Interviewer: The target is a bacterial phosphatidylethanolamine-binding protein, with this sequence: MILSSPAFRNGQKIPKQHSGEGADISPALKWSDVPAGCAELLLLCEDPDAPQPEPWVHWLVYSLSPSQTNGIPEGLSNQPVVERPLKARQGRNSFGTTGYGGPMPPLQHGTHRYYFKLYALDRPLDLPPGATKDAALRAMRGHVITEAELMGTYERRKAEAA

The starting design is a minibinder: MSRSEKAKILLEKMDKLYKEVARLIGEKSEEDRELFKKVFKEARKALAKIDIEGMREVVDKYQGKMKNGFSIMMVGYFLKKIIKAKIKLEELDR

In silico complex, binder last:
Amino acid sequence: MILSSPAFRNGQKIPKQHSGEGADISPALKWSDVPAGCAELLLLCEDPDAPQPEPWVHWLVYSLSPSQTNGIPEGLSNQPVVERPLKARQGRNSFGTTGYGGPMPPLQHGTHRYYFKLYALDRPLDLPPGATKDAALRAMRGHVITEAELMGTYERRKAEAA
Amino acid sequence: MSRSEKAKILLEKMDKLYKEVARLIGEKSEEDRELFKKVFKEARKALAKIDIEGMREVVDKYQGKMKNGFSIMMVGYFLKKIIKAKIKLEELDR
């Protein structure tokens, strides 16, 4: 299984429009080679470089149909239930909201890594909208067929003096 | 829409956002909540002039002084929600 984005290559900078310094809209994602027996896909984006022990959850999307979709278009609504342009449910991010919250690392704290992980699941999780990462991890334990990863970077630098 | 009307809309959004973010920060650190109150007061003055760079500078000045990593991240969230609101408001003005 392969996860990619037309917005950035693996290991490359996430464009400003997908960050808190810009429009803060979700990047488009695409996937391929979804394994046989996959009943649901789950996407988790998190930053392990955040200045705290736990990774910072930026995005949690689930109830993705492997037979009806091969990606998420740019600028997905931040609603807990999405009907268009695809059917999805979105979980709670570490900001305390649902849907996507883009990179906004502390100024001059160096480069942060944002891991987009796609999980192929052997059954539907039946998670309600607004689920936490912990609830999603518990529900998918023992049901992961495979996973794919896409990593993007972001850094905030002090603006030069005029 | 006039600059004055835009400022009023953004300040109302900032005031509402401040209440929620300050509550969440305060659940983890009262010291950081007090520092965030200073951030809010200074950032509000900049936003009243639609001075987004001035607002960004206020956040950047205090963000690194927060004791709790959660507070650091939530101050960044506060800034980005206001930037997003301004962008959306200007798109509607077209």
């Amino acid at each position: 299984m392969i996860l990619s984005s037309p917005a950035f290559r693996n290991g490359q900078k996430i464009p400003k429009q997908h960050s808190g310094e810009g429009a803060d809209i979700s990047p488009a994602l695409k996937w391929s080679d979804v394994p046989a027996g996959c009943a649901e896909l789950l996407l988790l984006c998190e930053d392990p470089d955040a200045p705290q022990p736990e990774p910072w959850v930026h995005w949690l999307v689930y109830s993705l149909s492997p037979s009806q979709t091969n990606g998420i278009p740019e600028g997905l609504s931040n609603q807990p239930v999405v009907e268009r342009p695809l059917k999805a449910r979105q979980g709670r991010n570490s900001f305390g909201t649902t849907g996507y919250g883009g990179p906004m690392p502390p100024l001059q704290h160096g480069t942060h890594r944002y891991y987009f992980k796609l999980y192929a699941l052997d059954r539907p999780l039946d998670l309600p909208p607004g689920a936490t990462k912990d609830a999603a991890l518990r529900a998918m334990r023992g049901h992961v067929i495979t996973e794919a990863e896409l990593m993007g970077t972001y850094e905030r630098r002090k603006a030069e003096a005029a | 829409m006039s600059r004055s009307e835009k400022a009023k809309i953004l300040l109302e959004k900032m005031d509402k956002l401040y209440k929620e973010v300050a509550r969440l920060i305060g659940e983890k650190s009262e010291e950081d909540r007090e520092l965030f109150k200073k951030v809010f007061k200074e950032a509000r003055k900049a936003l009243a002039k639609i001075d987004i760079e001035g607002m960004r500078e206020v956040v950047d000045k205090y963000q690194g002084k927060m004791k709790n990593g959660f507070s650091i991240m939530m101050v960044g969230y506060f800034l980005k929600k206001i930037i997003k609101a301004k962008i959306k408001l200007e798109e509607l003005d077209r």

Designer: All structures and outcomes here are computed predictions, so real binding may differ.

Interviewer: Is the binder's D60E variant predicted to bind the target more strongly?

Designer: No, it appears to bind more weakly than the starting design, our current lead. Asp60, in the binder's third helix, rests against target Leu107 and forms a salt bridge with target Arg156. Glutamate keeps the charge but is one carbon longer, and the variant has no reliable placement on the target. That suggests reach matters here.

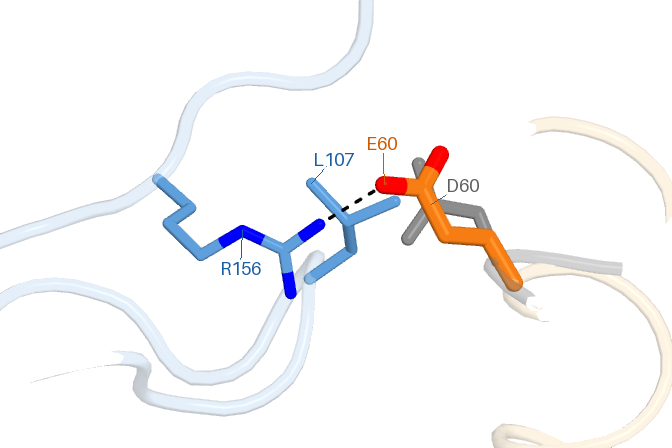
D60E near target Leu107 and Arg156, with the old side chain gray, the new one orange and target residues blue. Dashes in these pictures mark polar contacts in a single prediction; the discussion ignores those that don't recur across predictions.

Interviewer: Would a variant with Q63M and G69N outcompete the current lead?

Designer: No, it is predicted to lose badly. Binder Gln63 lies against target Pro106, while Gly69, in the binder's fourth helix, grazes target Pro51 and Gln52. Methionine removes a polar amide, and asparagine adds bulk where there may be little room. The binding arrangement becomes uncertain, and neither change can be singled out.

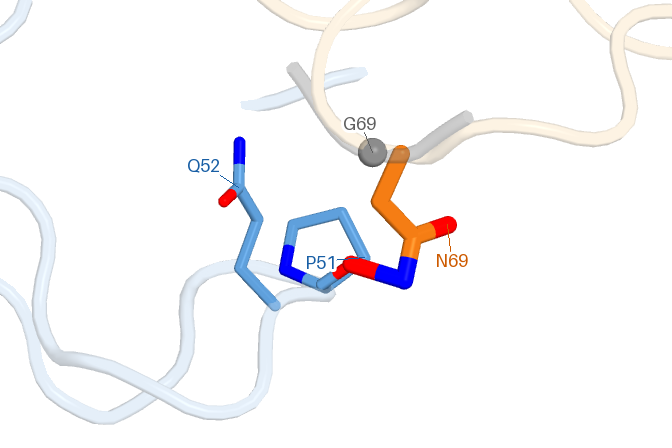
G69N with target Pro51 and Gln52.

Interviewer: How does R56A with I83L compare in affinity?

Designer: It is predicted to fall short of the current lead. Binder Arg56 forms a salt bridge with target Glu21 but also sits near the like-charged target Arg156. Alanine removes both interactions. Binder Ile83 skims the target loop from Gly20 to Gly22, and leucine moves its branch point. With no dependable pose, the cause remains open.

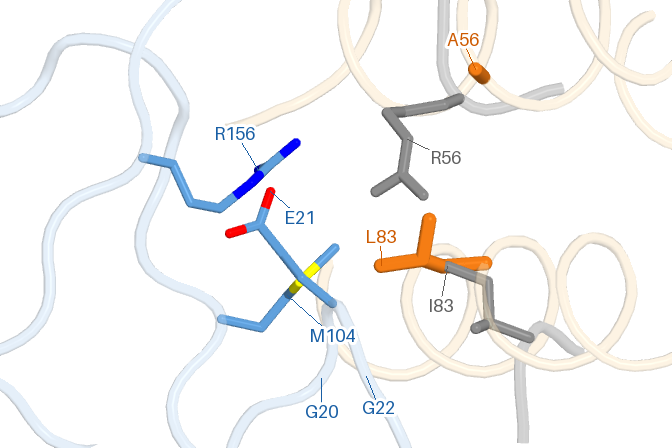
R56A and I83L laid onto the earlier design's pose, with target Gly20, Glu21, Gly22, Met104 and Arg156.

Interviewer: Does Q63H on its own lose or gain affinity?

Designer: It loses a great deal in the prediction, and its position on the target becomes unclear. A rigid histidine ring may fit against target Pro106 less well than the flexible glutamine does.

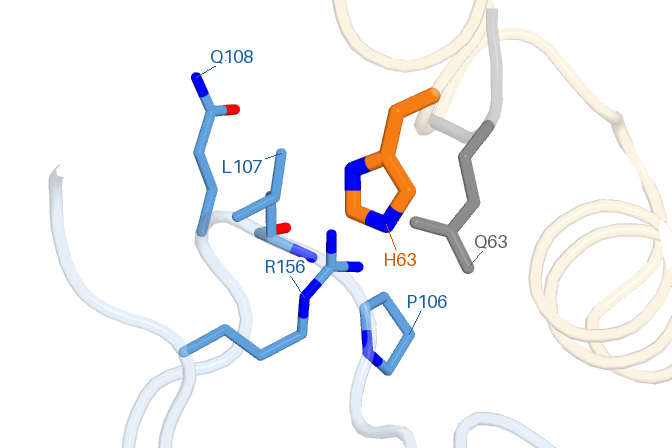
Q63H with target Pro106, Leu107, Gln108 and Arg156.

Interviewer: If the current lead acquires D60N, which way would binding move?

Designer: Downward, the prediction suggests, with no trustworthy pose. Asparagine is about the size of aspartate but neutral, so it cannot form the salt bridge with target Arg156. Taken with D60E, this implies that the position favors both a negative charge and a short side chain.

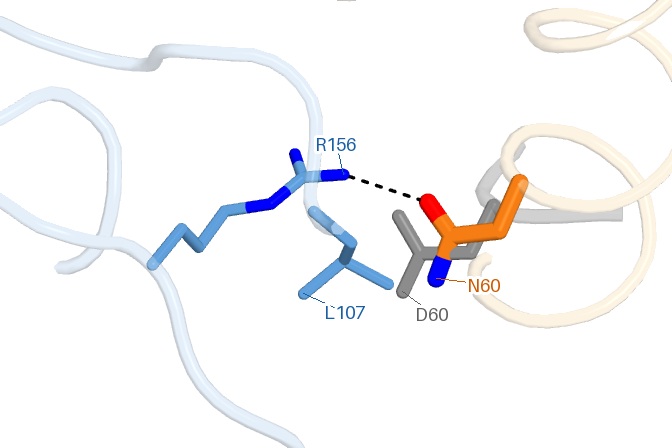
D60N with target Leu107 and Arg156.

Interviewer: Is K80L predicted to bind more strongly?

Designer: No, more weakly. Lys80, in the binder's fourth helix, touches target Gly20, Asp24, Phe95 and Met104. Its amine forms a salt bridge with Asp24 and a hydrogen bond to the backbone of target Gly102. Leucine keeps only Gly20 and Met104.

Elsewhere, the salt bridges from binder Arg56 and Asp60 disappear, and binder Leu79 leaves target Met104. Binder Met73 gains target Pro106 and binder Lys84 reaches target Asp24, but that apparently does not compensate.

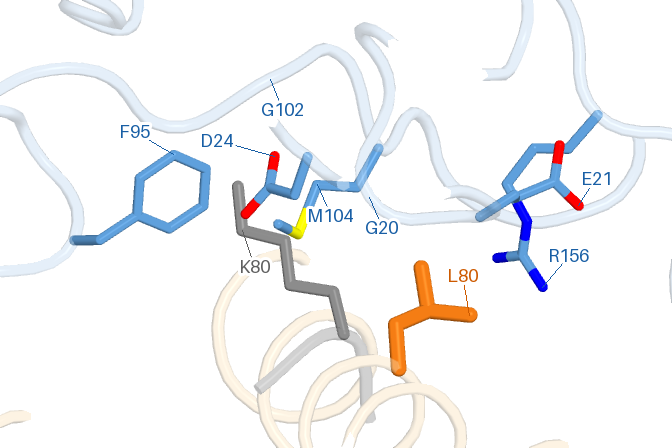
K80L with target Gly20, Glu21, Asp24, Phe95, Gly102, Met104 and Arg156.

Interviewer: Would K80W outcompete the current lead?

Designer: No, it is expected to lose by a wide margin. Tryptophan gives up the charge that pairs with target Asp24 and puts a broad ring where a slender chain lay. No convincing pose emerges, perhaps because the ring is too bulky.

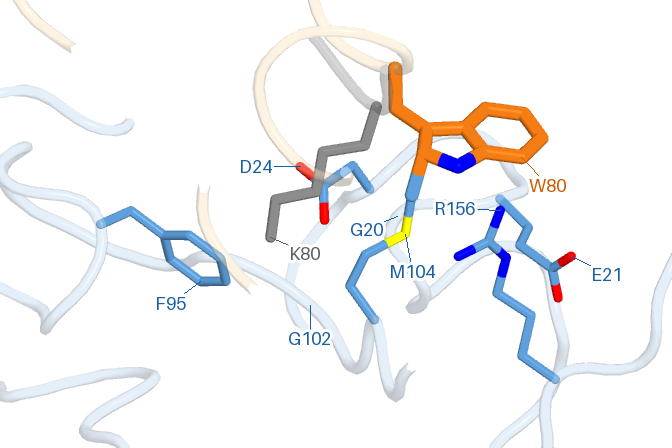
K80W with target Gly20, Glu21, Asp24, Phe95, Gly102, Met104 and Arg156.

Interviewer: How does F70L compare?

Designer: Its predicted affinity falls far short of the current lead's. Phe70, in the binder's fourth helix, sits against Trp56 on a target strand. Leucine is also hydrophobic, but shorter and branched, and the variant lacks a well-defined pose. Its shape may suit the flat tryptophan poorly.

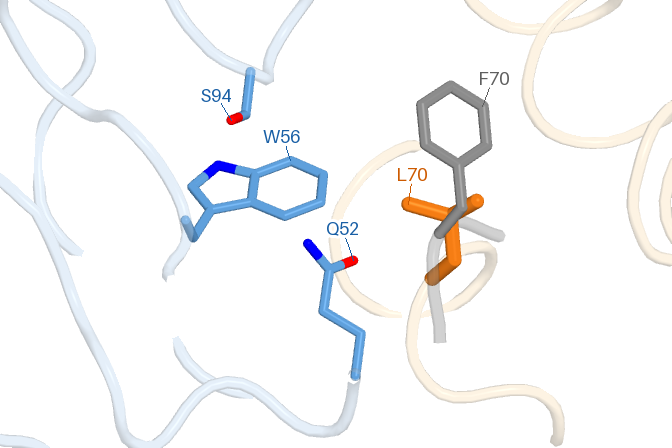
F70L with target Gln52, Trp56 and Ser94.

Interviewer: Does D60F together with L79T lose or gain affinity?

Designer: It is predicted to lose heavily, with no clear docking. Phenylalanine removes the charge facing target Arg156, while threonine puts a small polar group where binder Leu79 meets target Met104. Either could hurt, though the other changes at position 60 make that site a reasonable suspect.

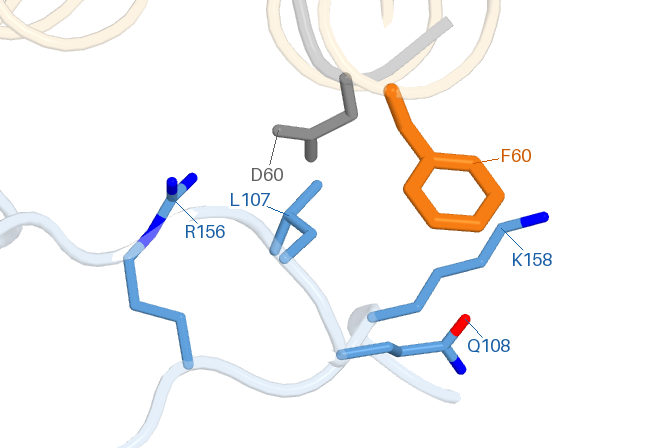
D60F with target Leu107, Gln108, Arg156 and Lys158.

Interviewer: With K80I, which way would binding move?

Designer: Probably nowhere; the prediction stays about level, and the lead keeps Lys80. The pose shifts, and isoleucine touches target Gly20, Glu21, Met104 and Arg156, giving up the lysine's polar bonds. Binder Met73 gains target Pro106, and binder Tyr77 gains target Met104. Binder Arg56 and Asp60 lose their salt bridges, and Asp60 also leaves target Leu107.

New packing may offset those losses, so the lysine's charge seems dispensable in this other pose. The contacts do not clearly explain why leucine fares worse.

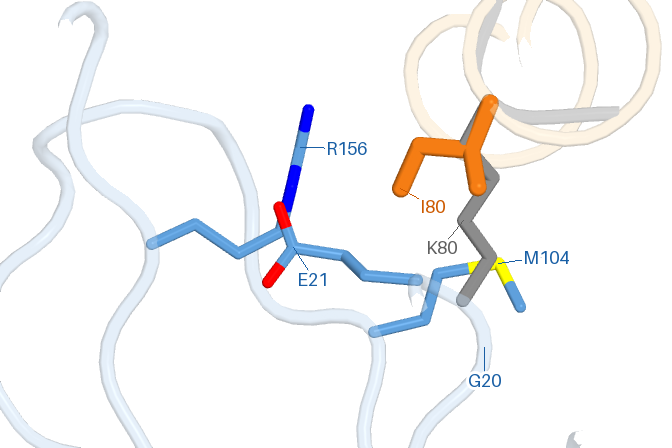
K80I with the old binder laid onto the new pose, beside target Gly20, Glu21, Met104 and Arg156.

Interviewer: Is M74V predicted to bind more strongly?

Designer: No, much more weakly, and its placement is uncertain. Met74, in the binder's fourth helix, contacts both target Trp56 and Phe95. Valine is probably too short to span those rings, and its branching close to the backbone is less comfortable in a helix.

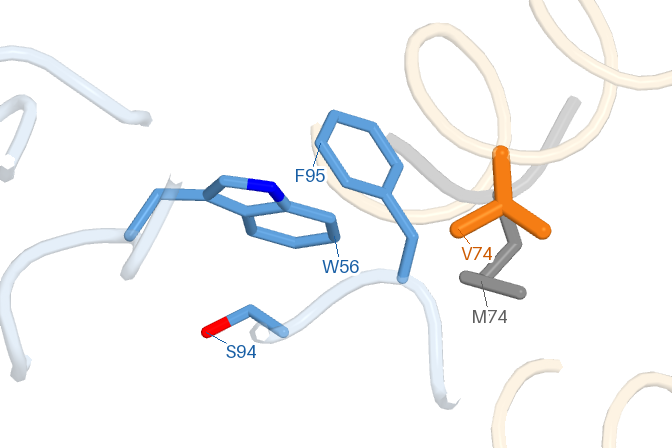
M74V with target Trp56, Ser94 and Phe95.

Interviewer: Would K80L combined with K84Y outcompete the current lead?

Designer: No, it is predicted to lose, as K80L does alone. In a shifted pose, binder Leu80 meets target Glu21, Met104 and Arg156. Binder Lys84 only brushes target Ala23, Asp24 and Asn78, whereas tyrosine settles against target Gly22 and Ala23.

Binder Lys81 takes over the salt bridge to target Asp24, and binder Met73 and Tyr77 gain target Pro106 and Met104, respectively. However, binder Arg56 and Asp60 again lose their salt bridges, and Asp60 leaves target Leu107. The added contacts bring no overall rescue.

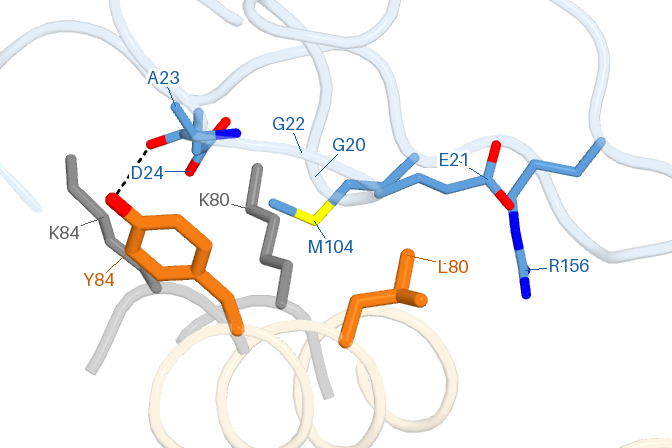
K80L and K84Y with target Gly20 through Asp24, Met104 and Arg156.

Interviewer: How does R33A with Y77F compare?

Designer: It outperforms the current lead in predicted affinity and replaces it, so both changes carry forward. Position 33, in the binder's second helix, has no lasting target contact as arginine or alanine. Tyr77, in the fourth helix, lies against target Phe95, and phenylalanine keeps that contact while adding target Thr97. Dropping the hydroxyl may let the ring sit closer, though the two changes share the credit. Binder Arg56 also loses its salt bridge with target Glu21.

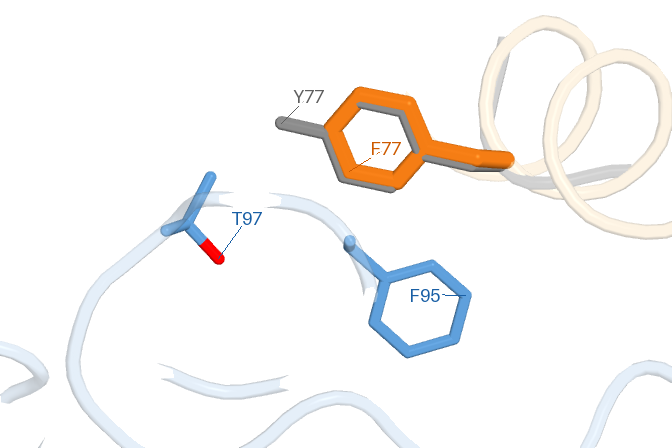
Y77F with target Phe95 and Thr97.

Interviewer: Does M55L lose or gain affinity against this new lead?

Designer: Neither, by the prediction, so Met55 stays. This position in the binder's third helix makes no persistent target contact with either residue, and exchanging similarly sized hydrophobic side chains seems to matter little.

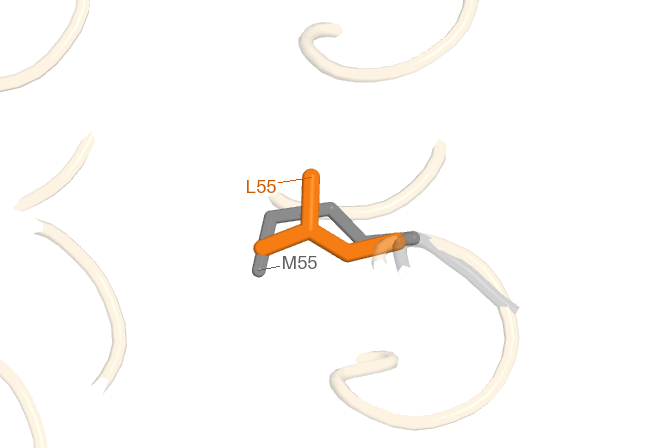
M55L, with no target residue close enough to be drawn.

Interviewer: If the current lead acquires M73E and K88E, which way would binding move?

Designer: Sharply downward, in the prediction, and the pose becomes unreliable. Binder Met73 nestles against target Ala50, Pro51 and Trp56, a largely nonpolar patch where burying a glutamate should be costly. Binder Lys88 has no regular target contact, so M73E is the likelier cause, although the charge reversal at 88 could contribute.

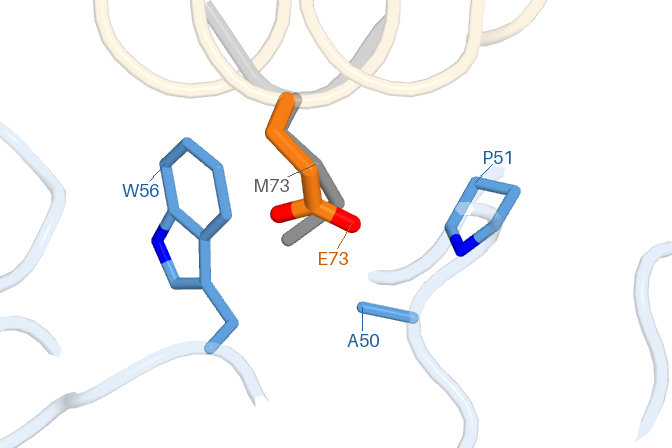
M73E with target Ala50, Pro51 and Trp56.

Interviewer: Is R56L predicted to bind more strongly?

Designer: Yes, it appears to, and it becomes the current lead. Binder Arg56 has already lost its pairing with target Glu21 but remains near the positive target Arg156. Leucine only grazes Arg156 and plausibly relieves that repulsion. R56A also removes the charge, but it comes with I83L in a design that still has the salt bridge, so the cases are not equivalent.

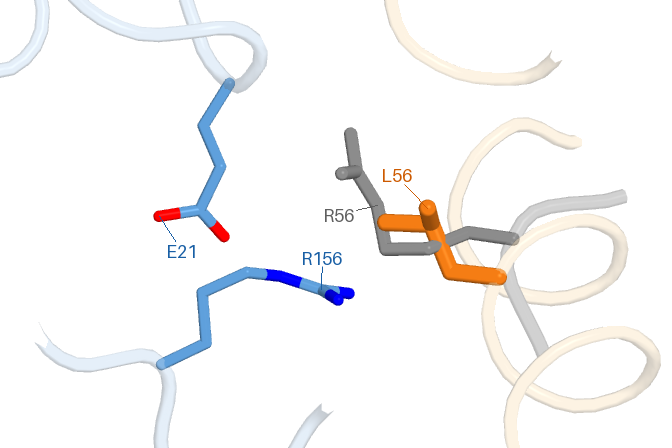
R56L with target Glu21 and Arg156.

Interviewer: Would V39A outcompete the current lead?

Designer: Yes, it is predicted to, and the change is kept. Neither valine nor alanine at this position in the binder's second helix stays in touch with the target, so contacts do not explain the gain. Alanine favors helices and might help the fold, but that is conjecture.

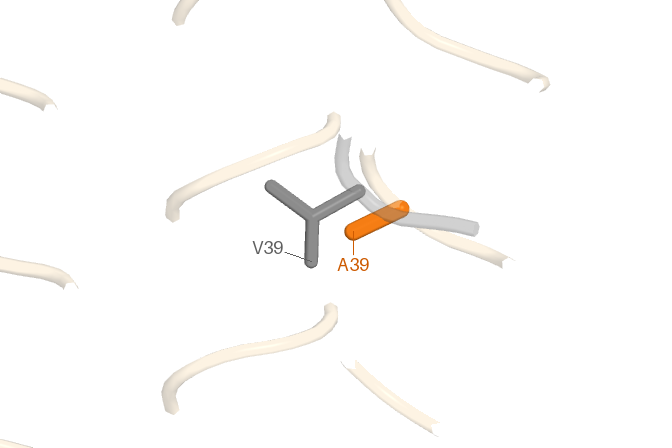
V39A, with no target residue close enough to be drawn.

Interviewer: How does F70Q compare?

Designer: It closely matches the current lead in predicted affinity, and Phe70 stays. Glutamine keeps the contact with target Trp56, perhaps by laying its flat amide against the ring. An aromatic side chain therefore seems optional here. Shape could explain the contrast with F70L, but that change is made in an earlier lead.

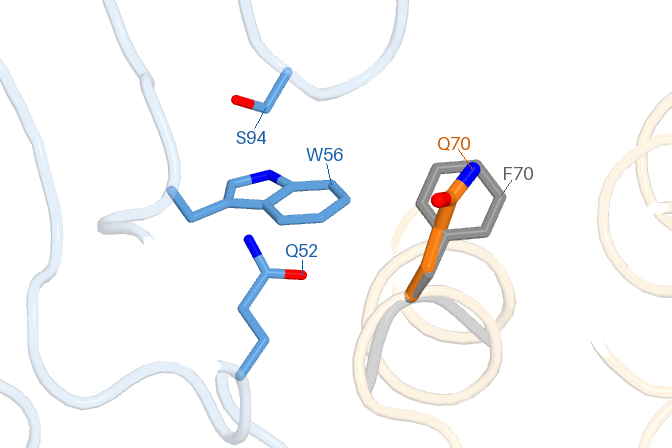
F70Q with target Gln52, Trp56 and Ser94.

Interviewer: Which design comes out best overall?

Designer: The one carrying R33A, V39A, R56L and Y77F. It has a confidently modelled interface and is predicted to bind far better than the start. Its sequence is: MSRSEKAKILLEKMDKLYKEVARLIGEKSEEDAELFKKAFKEARKALAKIDIEGMLEVVDKYQGKMKNGFSIMMVGFFLKKIIKAKIKLEELDR

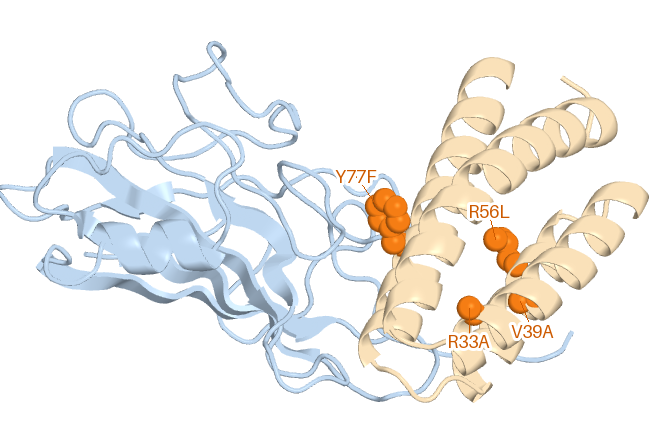
The whole final complex, with the target pale blue, the binder pale orange and side chains that differ from the start as orange spheres.

Interviewer: What does this target want from a binder?

Designer: The predictions favor a mostly hydrophobic fourth helix. Binder Met73 and Met74 supply long, flexible side chains, together covering target Ala50, Pro51, Trp56 and Phe95. Binder Phe70 also meets Trp56, where glutamine can serve too, and binder Phe77 lies against target Phe95 and Thr97. Binder Ile72 touches target Pro51 and Pro106, Leu79 meets target Met104, and Ile83 and Ile87 reach target Glu21 and Gly22.

Among polar contacts, they favor a short acid at binder position 60 for target Arg156, and glutamine at 63 against target Pro106. Binder Lys80 suits target Asp24 and the Gly102 backbone, though isoleucine does about as well in a shifted pose. At binder position 56, leucine is preferred to an unpaired positive charge beside target Arg156.

On the binder, they argue against lengthening or neutralizing Asp60, histidine at 63, leucine at 70, valine at 74, leucine or tryptophan at 80 and, less certainly, a negative charge at 73.